Fitting a minibinder to a SinR-like protein

A protein surface that mixes oily and polar groups poses a chemical problem. Burying its hydrocarbon is favorable, but any polar group buried alongside loses its water and needs a new partner. The site considered here, on a SinR-like protein, is such a surface, built from strands, a loop and flanking helices. The binder has 89 residues, with three helices and an N-terminal tail. All structures and binding effects described here are inferred by computation, not observed in experiments.

Target sequence, which may be one domain of the protein: MSVYAITYDLKKPNQDYDDLNEKIKSLGAYSKRFDSFWLVDSSLSASEIRDKLKKEIDSDDSLLVIETKKHWASFNLAEGACKWLKSESRTF

Starting binder: MQEQDWSPEEMLQIFISTMLSALMSDPERRQRRRAEFQAEIQEVKREVAGEGDPEAREALWARFFRRLHKQFLRWLAEEAEEEERRRSH

Backbone model:
């Protein structure tokens, strides 16, 4: 299980992106902000997530899936990273 | 219980740290950029503190994110193009 950052740039705003949103939510525990940025907890690889999600967007759209790392998460402890790390118990 | 309750600042911190790690291998440049973004976040926090309307508060955070998002995506596209050139020969 890893936490992934998912972000995208969709060329046609307000088009039918409900399928993309539902697909992202189906990956695991999630948080969405700023219209185009998600954090999801998933057992899939970054490539598997990319391949699933690219089916829901157009070829002109861009999609980025990056696995977050433990060492940079500890850099954020001063503000809100504690909440993020504490949610690691989400699997049980 | 699928949705997590993250603050906009928490999400931005994760976004910045993730993107800097992906784009900058030089630890000193990475730390300097991180410090610059932390100063910008403090400016946004001051603006938000002076705003009473929740939608306006969210808009201040979203405007900052959109600027960062474009900058990081541009840098990532440039890095991908450089990597492809090295590999195609």
């Amino acid at each position: 299980m890893s936490v992934y950052a998912i972000t995208y740039d969709l060329k046609k705003p307000n088009q039918d992106y409900d399928d993309l949103n539902e697909k992202i939510k189906s990956l695991g525990a999630y948080s969405k902000r700023f219209d185009s940025f998600w954090l999801v907890d998933s057992s899939l690889s970054a490539s598997e997530i990319r391949d699933k999600l690219k089916k829901e967007i157009d070829s002109d759209d861009s999609l980025l899936v990056i696995e977050t790392k433990k060492h940079w998460a500890s850099f954020n402890l001063a503000e809100g990273a504690c909440k993020w790390l504490k949610s690691e118990s989400r699997t049980f | 219980m699928q949705e997590q309750d993250w603050s906009p600042e928490e999400m931005l911190q994760i976004f910045i740290s993730t993107m800097l790690s992906a784009l900058m291998s030089d630890p000193e440049r990475r730390q300097r950029r991180r410090a610059e973004f932390q100063a910008e976040i403090q400016e946004v926090k001051r603006e938000v503190a002076g705003e009473g309307d929740p939608e306006a508060r969210e808009a201040l955070w979203a405007r900052f994110f959109r600027r960062l998002h474009k900058q990081f995506l541009r840098w990532l596209a440039e890095e991908a193009e450089e990597e492809e050139r090295r590999r195609s020969h």

Each variant is built on the template, meaning the best design so far, and compared with it. Substitutions are always in the binder, and a variant that falls behind is discarded whole.

The first variant changes Leu12 to Glu, Met19 to Leu, Lys45 to Met and Glu58 to Lys. Leu12 rests against the target's Phe34, Met19 meets its Leu64, and Glu58 forms a salt bridge with its Arg33, while Lys45 has no lasting contact. Predicted binding is reduced, and no reliable bound arrangement emerges. Placing a carboxylate beside an aromatic ring and turning an ion pair into two positive charges are both plausible costs.

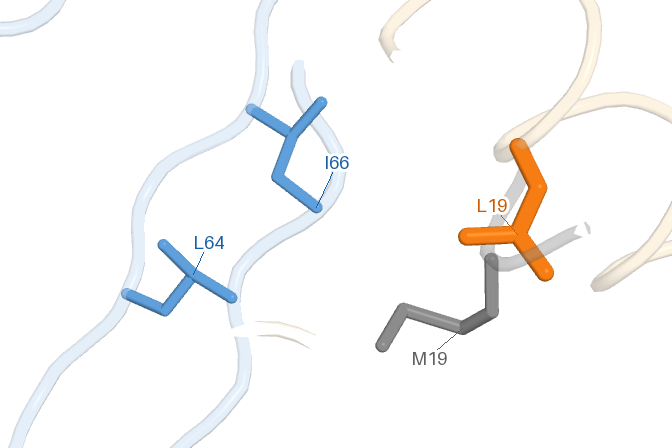
Met19 to Leu near target Leu64 and Ile66, with the old side chain in gray, the new one in orange and target residues in blue. Each close-up shows one of several predicted models, with close polar atoms joined by dashes; the text goes by what most predictions agree on, which may be fewer bonds.

The next variant combines Glu9 to Asp, Leu12 to Lys, Glu58 to Ala and Phe65 to Leu. Glu9 has no steady partner, but Leu12 and Phe65 flank the target's Phe34, Phe65 also touches its Phe37, and Glu58 pairs with its Arg33. This comes out behind in the prediction, with its placement uncertain. It probably thins the nonpolar cover over both phenylalanines while giving up the salt bridge.

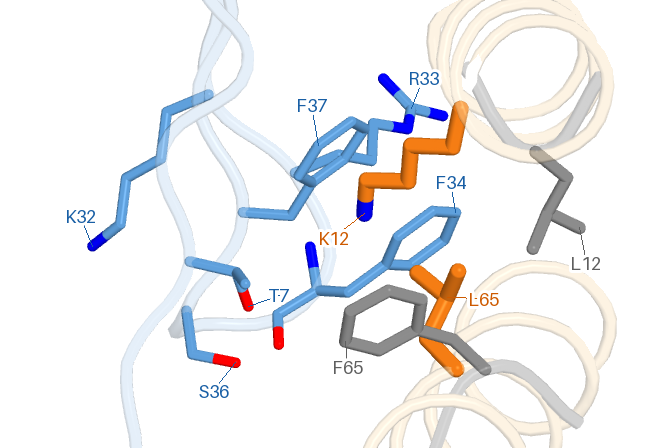
Phe65 to Leu and Leu12 to Lys, overlaid on the template's pose, near target Arg33, Phe34 and Phe37.

Glu3 to Met alters a tail residue lying against the target's Tyr30. With it come Phe15 to Val, at a helix 1 contact with the target's Phe37, and Ser21 to Trp, where there is no steady contact. Predicted binding is reduced, and the model cannot place the binder with confidence. Valine may be too short to replace the ring at position 15.

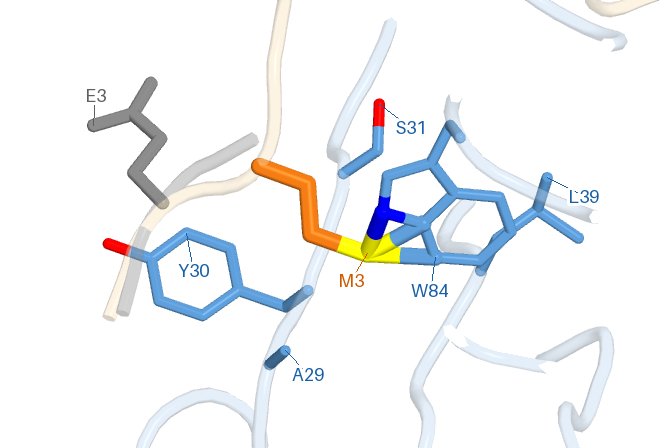
Glu3 to Met beside target Ala29, Tyr30, Ser31 and Trp84.

Another variant makes Thr18 to Ser, Lys45 to Glu, Glu58 to Tyr and Leu76 to Tyr. Thr18 touches the target's Ile66, Glu58 its Arg33 and Leu76 its Leu64, whereas Lys45 has no regular partner. The prediction puts it behind, without a dependable pose. Serine lacks threonine's methyl group and tyrosine lacks glutamate's charge, so either loss could matter.

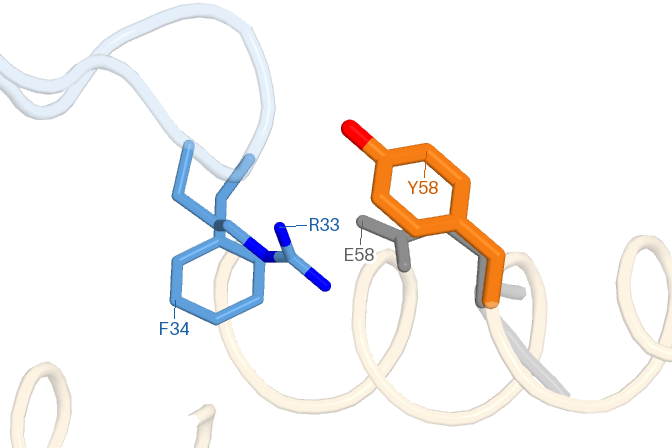
Glu58 to Tyr, overlaid on the template's pose, beside target Arg33 and Phe34.

Ser21 to Pro is paired with Ala62 to Gln. The serine makes no consistent contact, and the alanine, in helix 3, only grazes the target's Phe34. Predicted binding is improved, and this variant becomes the template. Gln62 lies along Phe34 and hydrogen bonds to the backbone of the target's Arg33, a reach that alanine lacks. Pro21 gains no steady contact, but the binder's Met19 moves from the target's Leu64 to its Ala5, Thr7 and Phe37, and Thr18 leaves its Ile66. Proline may reshape helix 1, so the gain cannot be assigned to glutamine alone.

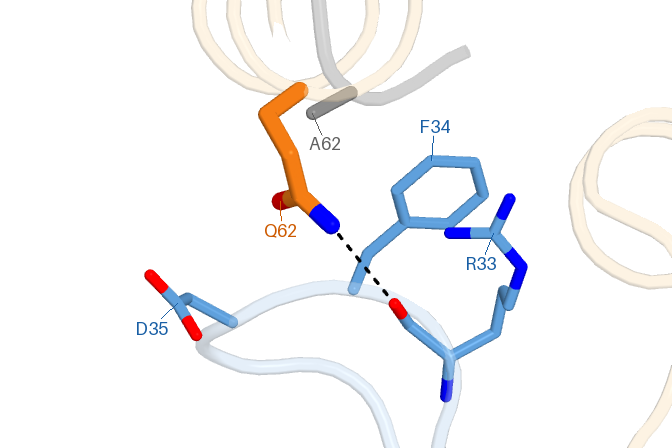
Ala62 to Gln beside target Arg33, Phe34 and Asp35.

Pro8 to Asn and Leu73 to Gly follow. Pro8, at the start of helix 1, leans on the target's Arg33 and Phe34, and Leu73, in helix 3, meets its Asp9. The variant comes out far behind in the prediction and has no trustworthy pose. Both substitutions remove nonpolar surface, and glycine also tends to loosen a helix.

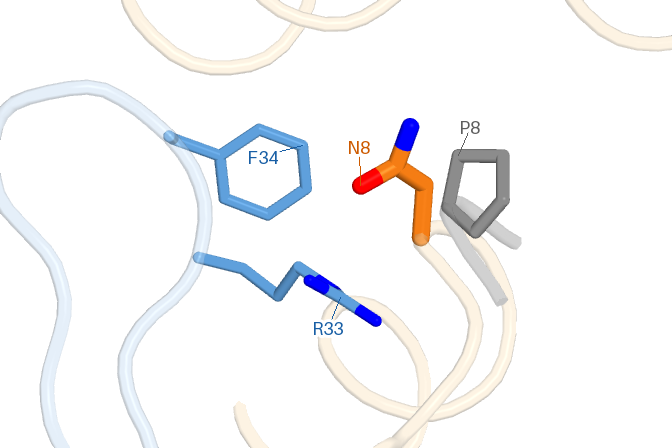
Pro8 to Asn next to target Arg33 and Phe34.

Gln2 to Trp and His69 to Trp replace a tail residue that brushes the target's Tyr30 and a helix 3 residue that hydrogen bonds to its Thr7. Predicted binding is greatly reduced, leaving the binder's position unresolved. A bulky indole may be unable to reproduce the histidine's hydrogen bond in the space available.

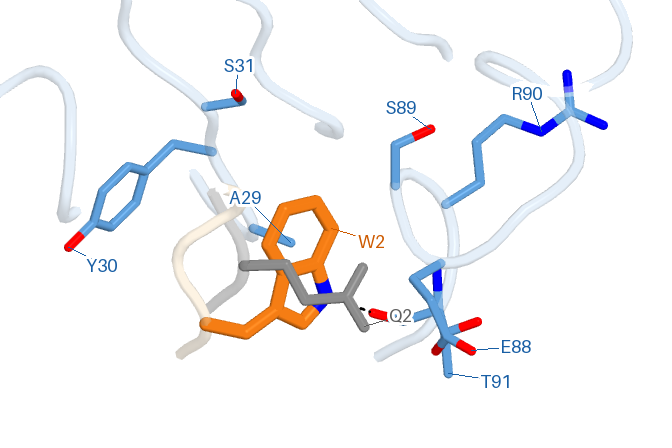
Gln2 to Trp with target Ala29, Tyr30, Ser31 and Arg90.

Next come Gln4 to Phe, Leu12 to Ala, Glu58 to Ala and Phe72 to Tyr. Gln4 touches the target's Gly80 and bonds through its backbone to the target's Ser31. Leu12, Glu58 and Phe72 meet the target's Phe34, Arg33 and Leu64, respectively. This lands far behind in the prediction, and no convincing complex forms. Trimming positions 12 and 58 together probably weakens the hold on the target loop.

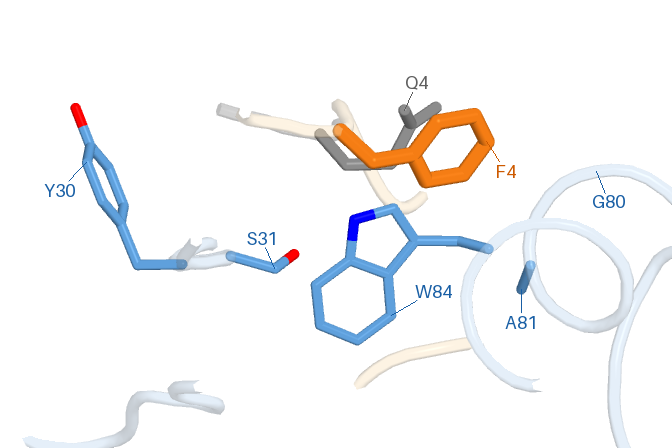
Gln4 to Phe among target Tyr30, Ser31, Gly80 and Trp84.

Gln4 to His changes the same tail position, alongside Met11 to Gly and Leu23 to Tyr. Met11 nestles among the target's Lys32, Arg33, Phe34 and Phe37, and Leu23 touches its Leu64. Predicted binding is reduced. His4 hydrogen bonds to the backbone of the target's Gly80 and Tyr23 reaches its Ile66, but Gly11 hardly meets the target, and Gln62 loses its hydrogen bond. The gap left by methionine likely outweighs the additions.

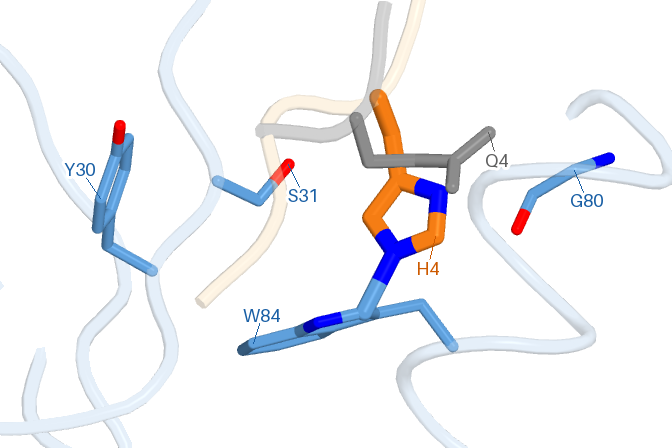
Gln4 to His near target Tyr30, Ser31, Gly80 and Trp84.

The following variant carries Glu3 to Ile, Thr18 to Trp and Met19 to Gln. Glu3 now only skims the target's Tyr30. Thr18 sits against the target's Ala5, Thr68 and Trp72, and Met19 against its Ala5, Thr7 and Phe37. Predicted binding drops sharply, with no settled pose. Tryptophan may crowd a space suited to a small residue, while glutamine puts an amide on a largely nonpolar patch.

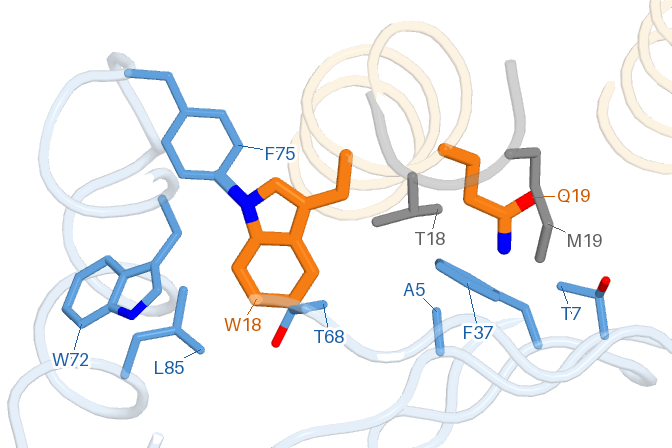
Thr18 to Trp and Met19 to Gln near target Ala5, Thr7, Phe37, Thr68 and Trp72.

Leu73 to Trp is made alone, at a position whose leucine touches only the target's Asp9. It comes out ahead in the prediction and joins the template. The indole spreads over the target's Thr7, Tyr8, Asp9 and Ser62. Here the credit belongs to one substitution, and the likely reason is that a broad, flat ring covers strand surface that leucine leaves open.

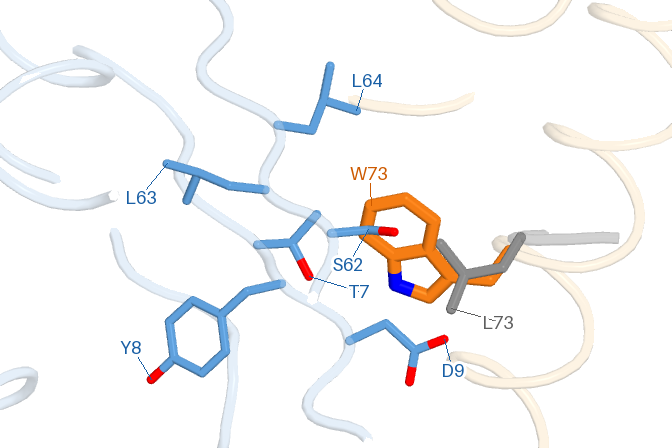
Leu73 to Trp against target Thr7, Tyr8, Asp9 and Ser62.

Glu10 to Arg, Phe15 to Gln, Gln62 to Asn and Phe65 to Tyr come together. Glu10 touches the target's Ala78, Phe15 its Phe37, Gln62 its Arg33 backbone and Phe34, and Phe65 both phenylalanines. Predicted binding is reduced. Tyr65 keeps its contacts and adds a hydrogen bond to the backbone of the target's Asp35, but Arg10 finds no partner and the shorter Asn62 loses glutamine's bond. Gln15 still meets the target's Phe37, though an amide is probably a poorer match than a ring. Glu3 also loses several contacts.

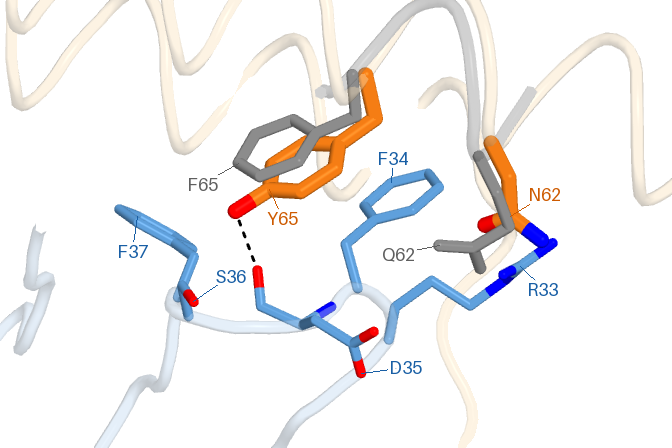
Phe65 to Tyr and Gln62 to Asn near target Arg33, Phe34, Asp35 and Phe37.

Gln2 to His accompanies Phe65 to Ser. In this template Gln2 lies along the target's Tyr30 and Ser31 and bonds to its Lys32 backbone, while Phe65 spans its Phe34 and Phe37. The prediction places the variant far behind. His2 retains only a glancing contact with Tyr30, and Ser65 no longer reaches Phe37. Thinner contact at both positions could explain the drop, despite new contacts from Thr18 and Leu23.

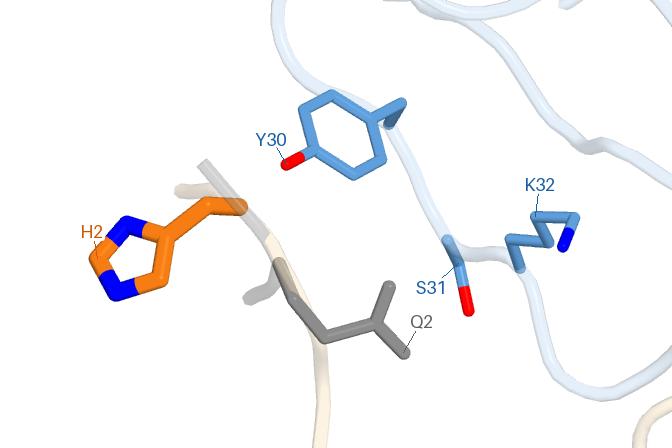
Gln2 to His beside target Tyr30, Ser31 and Lys32.

Met1 to Asn, Glu3 to Leu and Trp6 to Leu rework the tail, with Leu23 to Val added at a position now lacking steady contact. Met1 and Glu3 pair backbone to backbone with the target's Tyr30, and Glu3 also bonds to its Trp84 and Arg90. Trp6 touches the target's Ser31, Arg33, Ala81 and Trp84. Predicted binding is improved, and all four are carried forward. Asn1 and Leu3 keep the backbone pairing and both touch the target's Ala29, with Leu3 also along its Tyr30 and Ser31. Yet the bonds to Trp84 and Arg90 disappear, and Leu6 and Val23 make only faint contact. The contacts do not readily explain the gain.

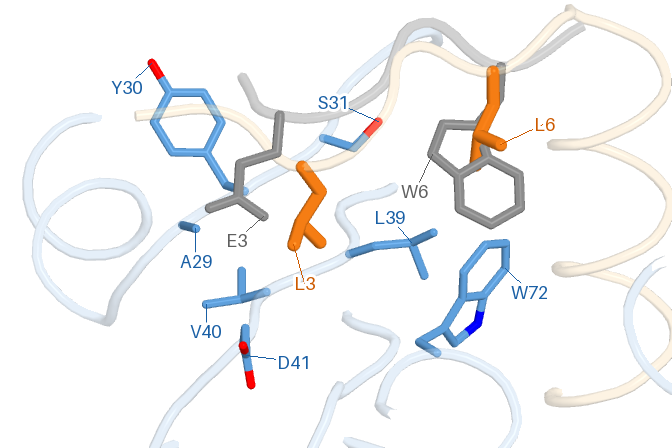
Glu3 to Leu and Trp6 to Leu near target Ala29, Tyr30, Ser31 and Leu39.

Leu3 to Gly, Leu12 to Gln, Phe15 to Asn and Met19 to Leu are then combined. Leu3 lines the target loop around Tyr30 and Leu12 touches the target's Phe34. Phe15 and Met19 share the target's Thr7 and Phe37, with Met19 extending to its Ala5 and Leu64. Predicted binding is much reduced, and the docking becomes uncertain. Stripping three hydrophobic side chains probably leaves too little to hold the binder in place.

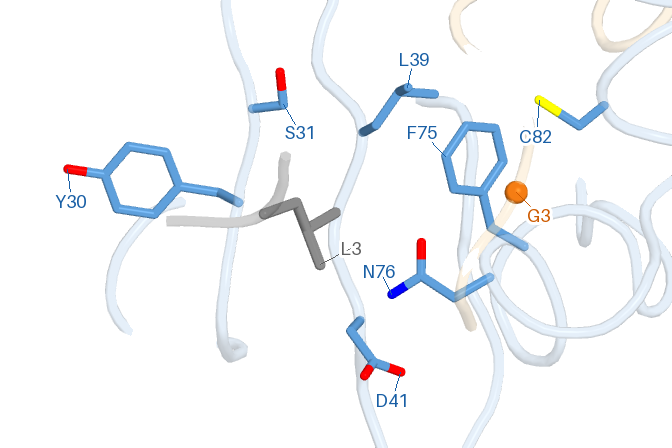
Leu3 to Gly, overlaid on the template's pose, near target Tyr30, Ser31 and Leu39.

Met11 to Lys comes with Gln62 to Arg and Phe72 to Trp. Met11 sits among the target's Arg33, Phe34, Phe37 and Leu39, Gln62 engages its Arg33 backbone and Phe34, and Phe72 covers its Leu64. This comes out far behind in the prediction. Lys11 bonds to the backbone of the target's Ser31 but brings charge into an oily cluster. Arg62 keeps the backbone bond and loses Phe34, while Trp72 adds the target's Thr7. The cost of burying charge, close to the target's own arginine, is a likely cause.

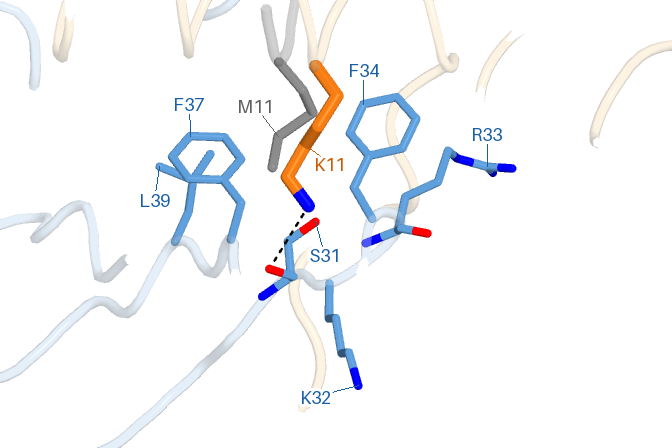
Met11 to Lys among target Ser31, Arg33, Phe34, Phe37 and Leu39.

Pro8 to Arg, Met11 to Arg and Phe15 to Met all fall in helix 1. Pro8 touches the target's Arg33, Met11 occupies the cluster just described, and Phe15 meets the target's Thr7 and Phe37. Predicted binding is greatly reduced, and the binder shifts. Arg8 makes little contact, and Met15 keeps only Phe37. Arg11 bonds to the backbone of the target's Arg33 but sits near its positive charge and loses its Phe37 and Leu39. Repulsion and lost packing probably act together.

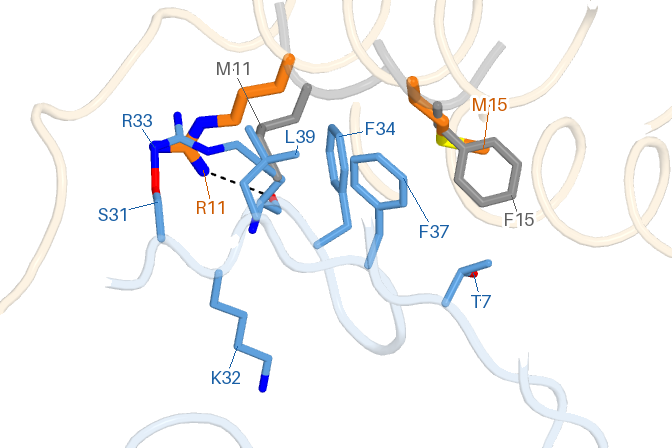
Met11 to Arg and Phe15 to Met near target Thr7, Arg33, Phe34 and Phe37.

Thr18 to Val is joined by Arg30 to Ala and Leu76 to Val. Thr18 touches the target's Ala5, and the other two have no steady contact in this template. The variant comes out ahead in the prediction, and all three are kept. Val18 settles against the target's Ile66 and Thr68, while Met19 gains its Ile6, and Val23 and Trp73 take over its Leu64 from Met19. Valine keeps threonine's shape but trades a hydroxyl for a methyl, which plausibly suits this patch. Ala30 and Val76 make no steady contact, although indirect effects remain possible.

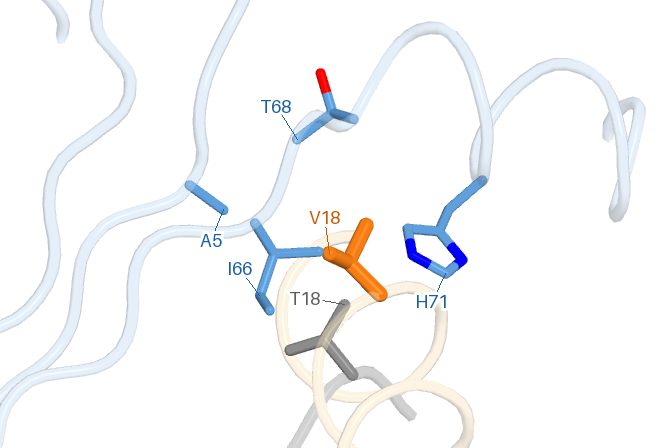
Thr18 to Val near target Ala5, Ile66, Thr68 and His71.

That variant is the best design overall, far ahead of the start in predicted binding and with a confidently modelled interface. It carries Met1 to Asn, Glu3 to Leu, Trp6 to Leu, Thr18 to Val, Ser21 to Pro, Leu23 to Val, Arg30 to Ala, Ala62 to Gln, Leu73 to Trp and Leu76 to Val.

Final binder: NQLQDLSPEEMLQIFISVMLPAVMSDPERAQRRRAEFQAEIQEVKREVAGEGDPEAREALWQRFFRRLHKQFWRWVAEEAEEEERRRSH

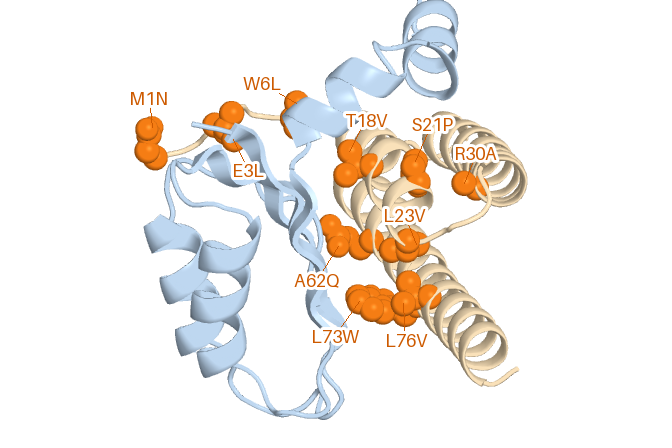
The final complex, with the target in pale blue, the binder in pale orange and side chains that differ from the start as orange spheres.

The predictions favor a hydrophobic center, in which the binder's Met11, Leu12, Phe15 and Phe65 cover the target's Phe34, Phe37 and Leu39. Along the target's strands they favor a compact nonpolar residue at binder position 18, methionine at 19, phenylalanine at 72 and a broad aromatic ring at 73, the only gain traced to a single substitution.

Around this center, the favored design supplies specific partners. Glu58 pairs with the target's Arg33, Gln62 reaches that residue's backbone, His69 bonds to the target's Thr7 and Tyr8 backbone, and the tail pairs with its Tyr30 backbone. The binder's Pro21 and Arg34 also meet the target's Phe75, and Arg34 forms a salt bridge with its Glu79.

The predictions argue against positive charge near the target's Arg33, smaller or polar side chains in the hydrophobic center, glycine at contact positions, and tryptophan at binder position 18 or 69. Each of these warnings rests on variants with several substitutions, so it describes a pattern and leaves the cost of any one change uncertain.